# Mutating a helical minibinder against HypA

The binder covered a largely helical surface of the hydrogenase maturation factor HypA, where a patch of hydrophobic side chains lay among acidic ones. All structures and binding effects described here were calculated, not measured.

Target sequence: MHELALGEAIVDTVRRHAGGRSVRRVTARIGHMRQVVPDALQFAWEMLTDGSDLAGCRLEIDHVPAVITCRGCGSTTTLEFPILLCDACDSADVELVSGEEFLVATMDVAEEVSSSSSTTTGDDSAVS

Starting binder sequence: NKEAYLAFKLMFYFYKRYARNNPRKKRLFKEFFKIFLRLVRNGGASAEEALSLLYSFFESIKSQ

Predicted complex (target, then binder):
């Protein structure tokens, strides 16, 4: 998977869900099978967010292991290499249980200052 | 696409080696990245022109 394309997808997802609020931190869950170089994704993030509404927002990458269940021998194993083979019996008849994740798991938003300031303080409306 | 991806990787490794720890070079790199990647993705440069431009930028960063 191309780290630039992943970075763009994360930016788009964050913008869709931010609702105009400042986002300070984003956690993305990225599966082992995506073969992402974390430093390259961080580079893409820094380049894509610079000078934008996401400038200074931190990206945290949570790695999700590739876990398979073998239909041949019934074992459940975590893959070191992104190859769908059972480590116990070398069967290719396996089910991938996790390891293809790509999602924004959390977004830490700053509290909106303007939402409070648009509500009256006590002295600009003597009418009530 | 293939060209934008290769250019991205070249920029990443060069950034890591020469610019990551220098705030001034990082700023120049960020500005260049936006223009260059848009140019390459939109077909505004041949592969040869894109490589020449990238090399010229890298030389300018190294000389600072």
């Amino acid at each position: 998977m191309h780290e630039l394309a992943l970075g763009e997808a994360i930016v788009d997802t964050v913008r869709r869900h931010a609702g105009g609020r400042s986002v300070r931190r984003v956690t993305a869950r990225i599966g082992h099978m995506r073969q992402v170089v974390p430093d390259a994704l961080q580079f893409a993030w820094e380049m894509l967010t610079d000078g934008s509404d996401l400038a200074g927002c931190r990206l945290e990458i949570d790695h999700v292991p590739a876990v398979i269940t073998c239909r041949g021998c019934g074992s459940t194993t975590t893959l070191e290499f992104p190859i769908l083979l059972c480590d116990a019996c070398d069967s290719a008849d396996v089910e991938l249980v996790s390891g293809e994740e790509f999602l924004v798991a959390t977004m830490d938003v700053a509290e909106e200052v303007s939402s409070s300031s648009s509500t009256t303080t006590g002295d600009d409306s003597a009418v009530s | 696409n293939k060209e934008a991806y290769l250019a991205f990787k070249l920029m990443f490794y060069f950034y890591k080696r020469y610019a990551r720890n220098n705030p001034r070079k990082k700023r120049l790199f960020k500005e260049f990245f936006k223009i260059f990647l848009r140019l390459v993705r939109n077909g505004g440069a041949s592969a040869e022109e894109a490589l020449s431009l990238l090399y010229s930028f890298f030389e300018s960063i190294k000389s600072q």

The 64-residue binder engaged HypA through its first two helices, with several side chains gathered around target Phe43. Each round was built on and compared with the best design so far, called the reference.

## Round 1: Phe8Pro and Phe33Tyr

Phe8Pro with Phe33Tyr gave a far poorer predicted binder, with no reliable docking. Both phenylalanines had rested on target Phe43. Proline may have disrupted the first helix, while tyrosine may have brought a hydroxyl into a nonpolar contact.

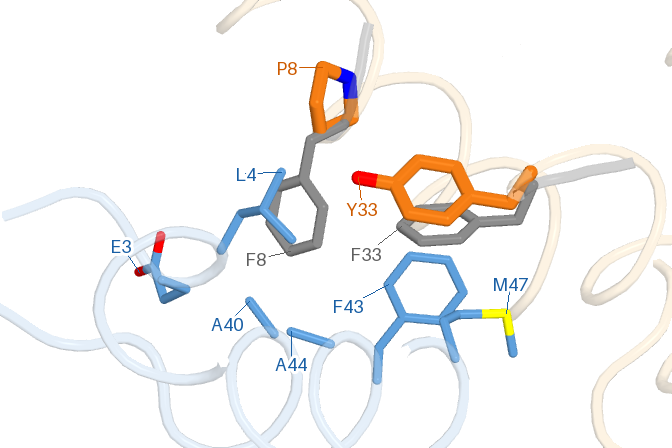
Phe8Pro and Phe33Tyr, overlaid on the earlier pose near target Leu4, Phe43 and Met47, with old side chains gray, new ones orange and target residues blue. Dashes in these pictures mark polar contacts in a single prediction; some don't hold up in repeat predictions, and the text doesn't count them.

## Round 2: Phe29Gln and Leu37Phe

Phe29Gln and Leu37Phe made binding much less likely, by the model, and left the placement uncertain. In the second helix, Phe29 had contacted target Phe43, and Leu37 target Leu4. Added polarity at the former or bulk at the latter could have been responsible.

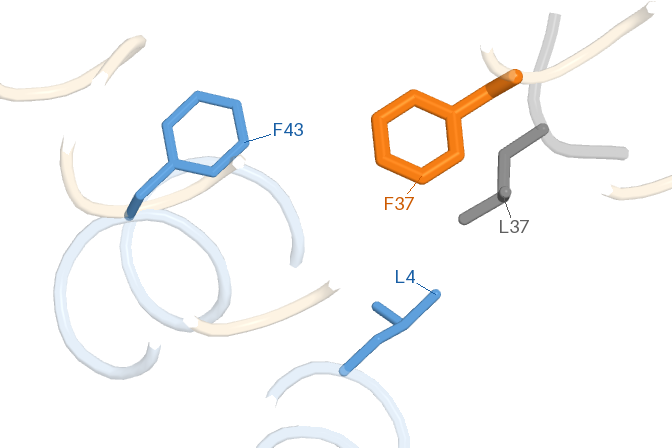
Leu37Phe, overlaid on the earlier pose beside target Leu4 and Phe43.

## Round 3: Lys9Ala and Lys26Val

Lys9Ala plus Lys26Val scored about level with the reference and was not kept. Salt bridges to target Glu3 and Glu46 disappeared, as did binder Tyr15's hydrogen bond to Glu46. These links appeared dispensable here, perhaps because water competes for exposed polar groups.

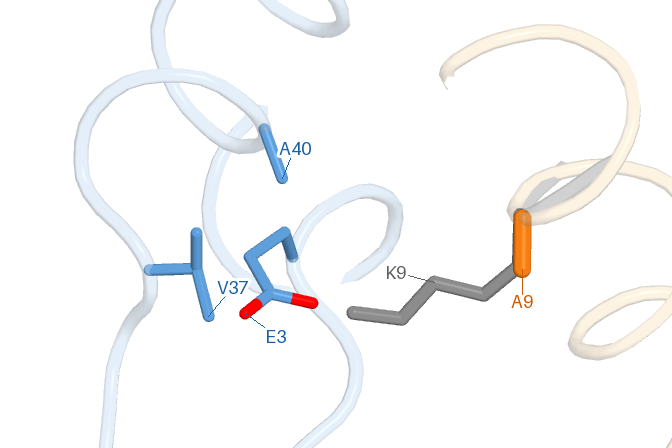
Lys9Ala near target Glu3, Val37 and Ala40.

## Round 4: Phe8Met and Leu37Tyr

The Phe8Met, Leu37Tyr variant was far inferior by the score. No dependable complex emerged. Flexible methionine may have poorly replaced a ring touching target Glu3, Leu4, Ala40, Phe43 and Ala44, or tyrosine may have crowded Leu4.

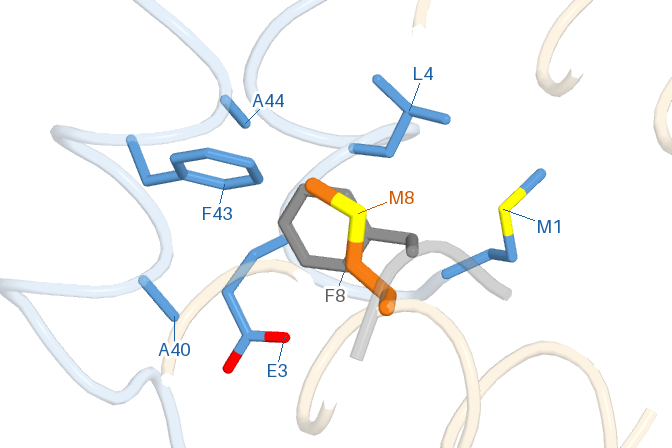
Phe8Met among target Met1, Glu3, Leu4, Ala40, Phe43 and Ala44.

## Round 5: Lys9Tyr and Phe12Ala

Lys9Tyr with Phe12Ala produced a better predicted binder, which became the reference. Tyr9 replaced the salt bridge to target Glu3 with a hydrogen bond and also lay against Val37 and Ala40. Ala12 retained contact with target Ala40 and Phe43 but released Asp39, which binder Lys16 now touched.

Moving the aromatic bulk by one helical turn may have improved the fit enough to outweigh losing the salt bridges from binder Lys26 and Lys30 to target Glu46.

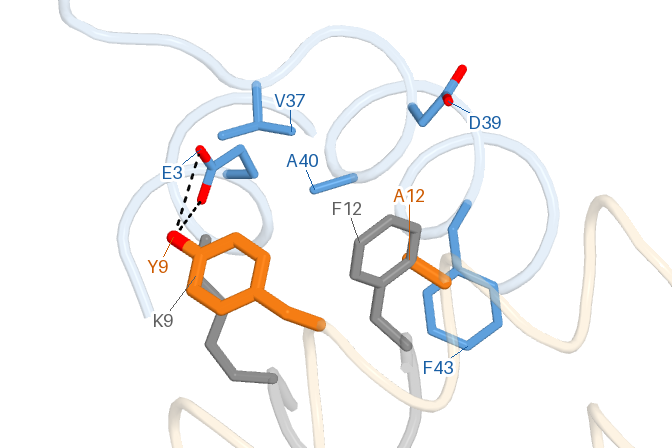
Lys9Tyr and Phe12Ala beside target Glu3, Val37, Asp39, Ala40 and Phe43.

## Round 6: Tyr15Phe and Phe36Asn

By the model, Tyr15Phe with Phe36Asn was less likely to bind. Phe15 preserved the packing on target Phe43, Glu46 and Met47 but lacked the hydroxyl that bonded to Glu46. Asn36 lost hold of target Met1. Since the hydrogen bond had vanished harmlessly in round 3, the lost packing seemed the likelier cause.

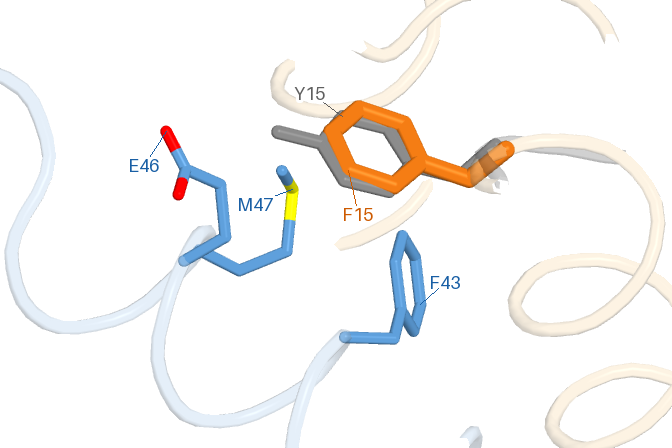
Tyr15Phe against target Phe43, Glu46 and Met47.

## Round 7: Arg20Val and Phe36Met

Arg20Val and Phe36Met yielded a much poorer predicted binder that could not be placed with confidence. From a loop, Arg20 had formed a hydrogen bond to target Gln42 and a salt bridge to Glu46. Valine could supply neither, and the ring contacting target Met1 was also gone.

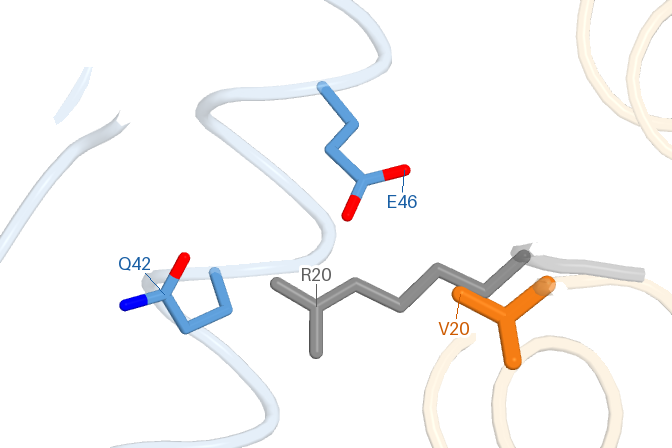
Arg20Val near target Gln42 and Glu46.

## Round 8: Tyr5Lys, Phe8Leu and Met11Val

Together, Tyr5Lys, Phe8Leu and Met11Val left predicted binding essentially unchanged, so the reference stood. Lys5 still touched target Met1, and Val11 still touched Phe43. Leu8 gave up target Glu3, Leu4 and Ala44 but reached Ala40. New contacts from binder Phe32 to target Phe43, and from binder Phe33 to Ala44 and Leu48, may have compensated.

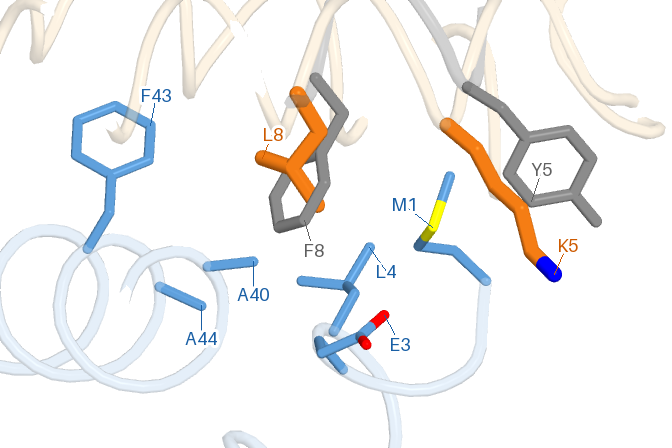
Phe8Leu and Tyr5Lys near target Met1, Glu3, Leu4, Ala40 and Phe43.

## Round 9: Phe29Met and Phe58Ile

Superior by the score, the Phe29Met, Phe58Ile variant became the reference. Met29 stayed against target Phe43 but lost Met47, while position 58, in the third helix, had no persistent target contact before or after. The contacts did not explain the gain.

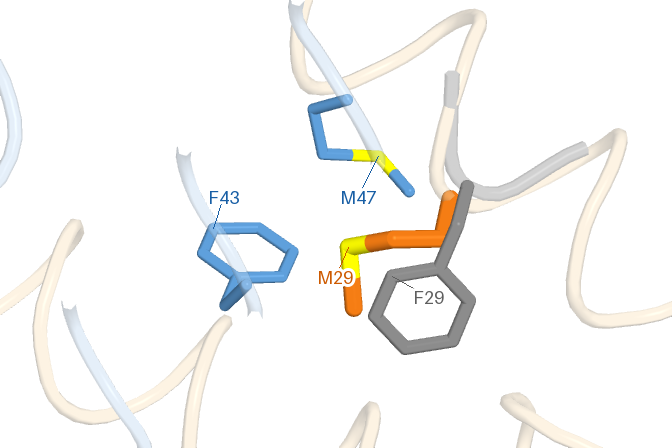
Phe29Met beside target Phe43 and Met47.

## Round 10: Tyr5Phe, Phe8Ile and Ala12Leu

Combining Tyr5Phe, Phe8Ile and Ala12Leu made the design far less likely to bind, by the model, and no convincing complex resulted. Tyr5 had touched target Met1, while Phe8 and Ala12 had both met Phe43. Isoleucine's branching near the backbone or leucine's extra volume may have spoiled that fit.

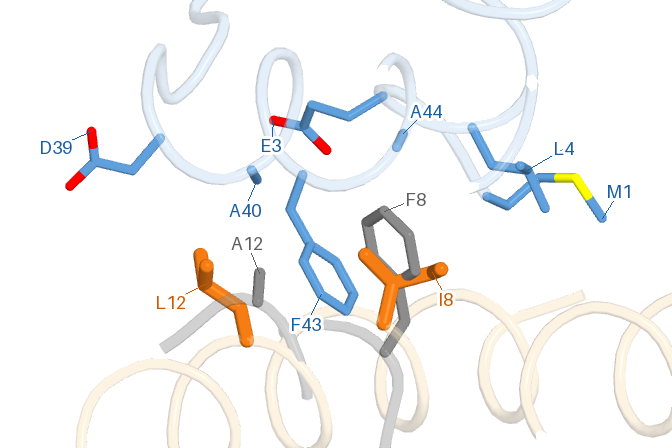
Phe8Ile and Ala12Leu near target Leu4, Asp39, Ala40, Phe43 and Ala44.

## Round 11: Phe36Leu and Arg41Phe

Phe36Leu with Arg41Phe was a far poorer predicted binder, again without a trustworthy placement. The pair shrank the side chain against target Met1 and removed the charge paired with target Glu8. Either could have mattered.

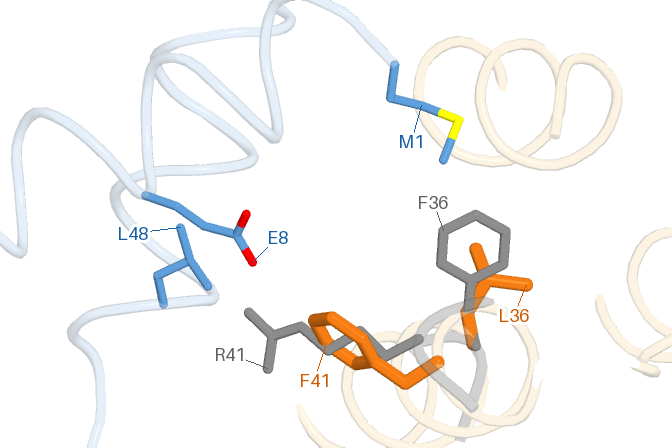
Arg41Phe and Phe36Leu, overlaid on the earlier pose near target Met1, Glu8 and Leu48.

## Round 12: Tyr5Asn and Phe33Ile

Tyr5Asn plus Phe33Ile proved greatly inferior by the score. Asn5 only grazed target Met1. Ile33 retained target Phe43 and Met47 but lost Leu4 and Leu48, suggesting that it could not span the patch as the ring had. Binder Leu37 gained contact with Met1 as Phe36 lost it.

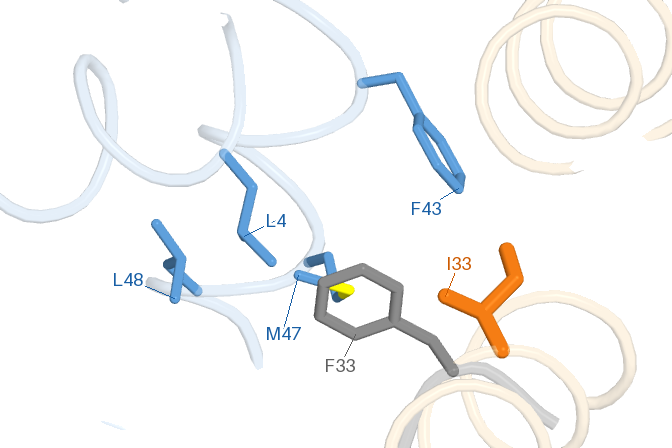
Phe33Ile among target Leu4, Phe43, Met47 and Leu48.

## Round 13: Tyr5Trp and Ala12Leu

With Tyr5Trp and Ala12Leu, the model judged binding much less likely. Trp5 scarcely reached target Met1. Leu12 added contact with target Asp39, yet binder Arg20 lost its salt bridge to Glu46 and Lys30 its hydrogen bond to the Asp50 backbone. The larger side chains may have shifted the binder.

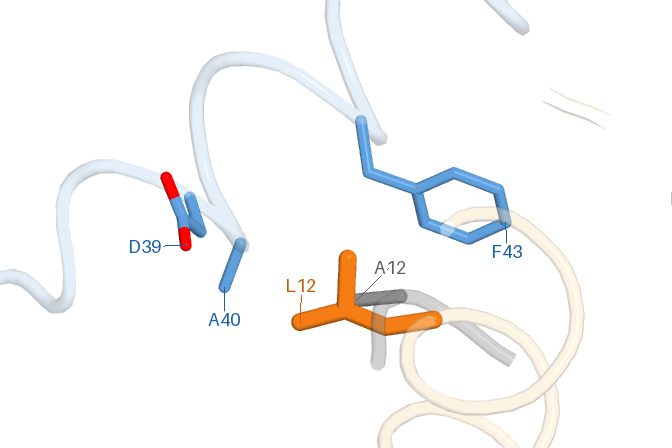
Ala12Leu against target Asp39, Ala40 and Phe43.

## Round 14: Tyr15Asp, Arg20Leu and Lys26Arg

Tyr15Asp, Arg20Leu and Lys26Arg gave a much poorer predicted binder whose position was unresolved. Lys26 had only brushed target Asp50, but Tyr15 and Arg20 had both bonded to target Glu46. Replacing those partners, one with a negative charge, probably disfavored this acidic edge.

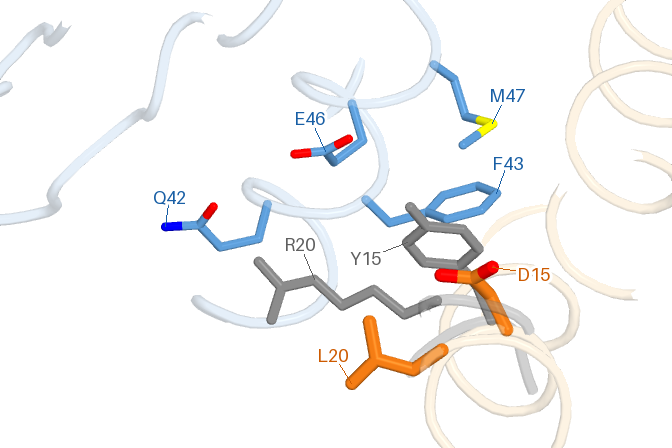
Tyr15Asp and Arg20Leu near target Gln42, Phe43, Glu46 and Met47.

## Round 15: Tyr5Asp, Leu28Val and Ile35Arg

The Tyr5Asp, Leu28Val, Ile35Arg variant was more likely to bind, by the model, and became the reference. Asp5 kept the packing on target Met1 and added a hydrogen bond to its backbone. That bond may have helped, although positions 28 and 35, which made no lasting target contact in either design, could have acted through the binder's fold.

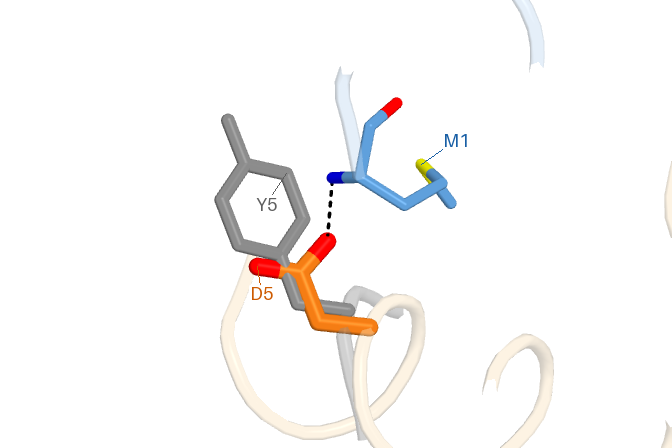
Tyr5Asp beside target Met1, with the old binder overlaid on the new pose.

## Round 16: Tyr13Glu and Phe33Leu

Tyr13Glu with Phe33Leu was far inferior by the score. Position 13, previously without a stable target contact, now put a negative charge near target Asp39. Leu33 held only target Met47, losing Leu4, Phe43 and Leu48. Repulsion and reduced packing were both plausible causes.

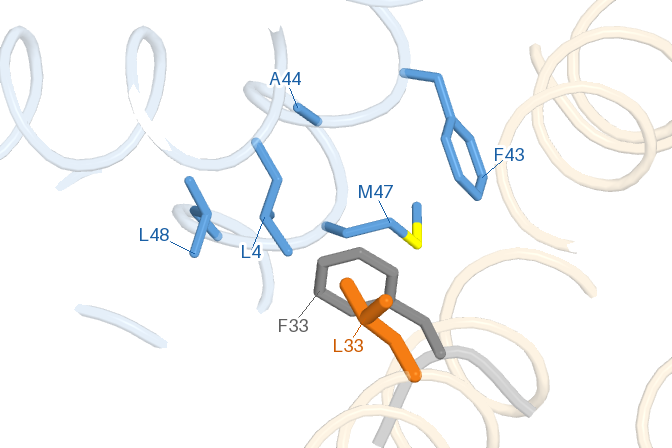
Phe33Leu near target Leu4, Phe43, Ala44, Met47 and Leu48.

## The resulting design

The best design came from round 15 and carried Tyr5Asp, Lys9Tyr, Phe12Ala, Leu28Val, Phe29Met, Ile35Arg and Phe58Ile. It was a far better predicted binder than the start, with a confidently modelled interface.

Final binder sequence: NKEADLAFYLMAYFYKRYARNNPRKKRVMKEFFKRFLRLVRNGGASAEEALSLLYSFIESIKSQ

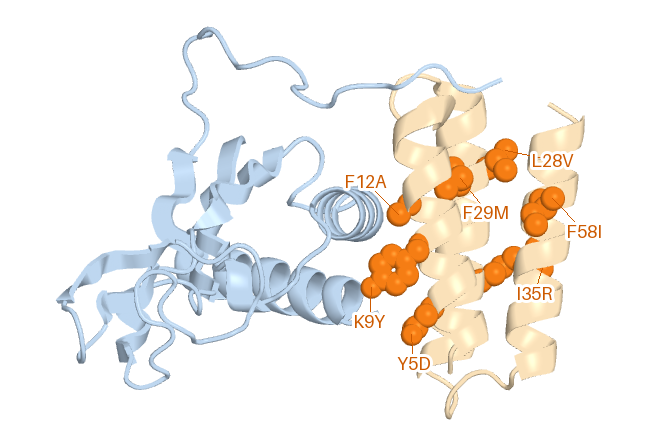
The final complex, with the target pale blue, the binder pale orange and side chains differing from the start as orange spheres.

## What HypA wants from a binder

The predictions favored a hydrophobic center, with binder Phe8, Met11, Ala12, Tyr15, Met29 and Phe33 surrounding target Phe43. The ring at binder position 33 also spanned target Leu4, Met47 and Leu48, while binder Phe36 and Leu37 covered target Met1 and Leu4, respectively. Leucine at binder position 8 and valine at 11 were tolerated in one combination.

Around that center, the model favored binder Tyr9 against target Glu3, paired with a small residue at 12, and binder Asp5 at the target's Met1 backbone. Binder Lys16, Arg20, Lys30 and Arg41 supplied positive partners for target Asp39, Glu46, Asp50 and Glu8, respectively.

The predictions disfavored replacing binder Phe33 or Phe36, placing aromatic rings at 37 or leucine at 12, removing Arg20 or Arg41, and adding acids near target Asp39 or Glu46. Because mutations always came in groups, these preferences remained inferences about individual positions.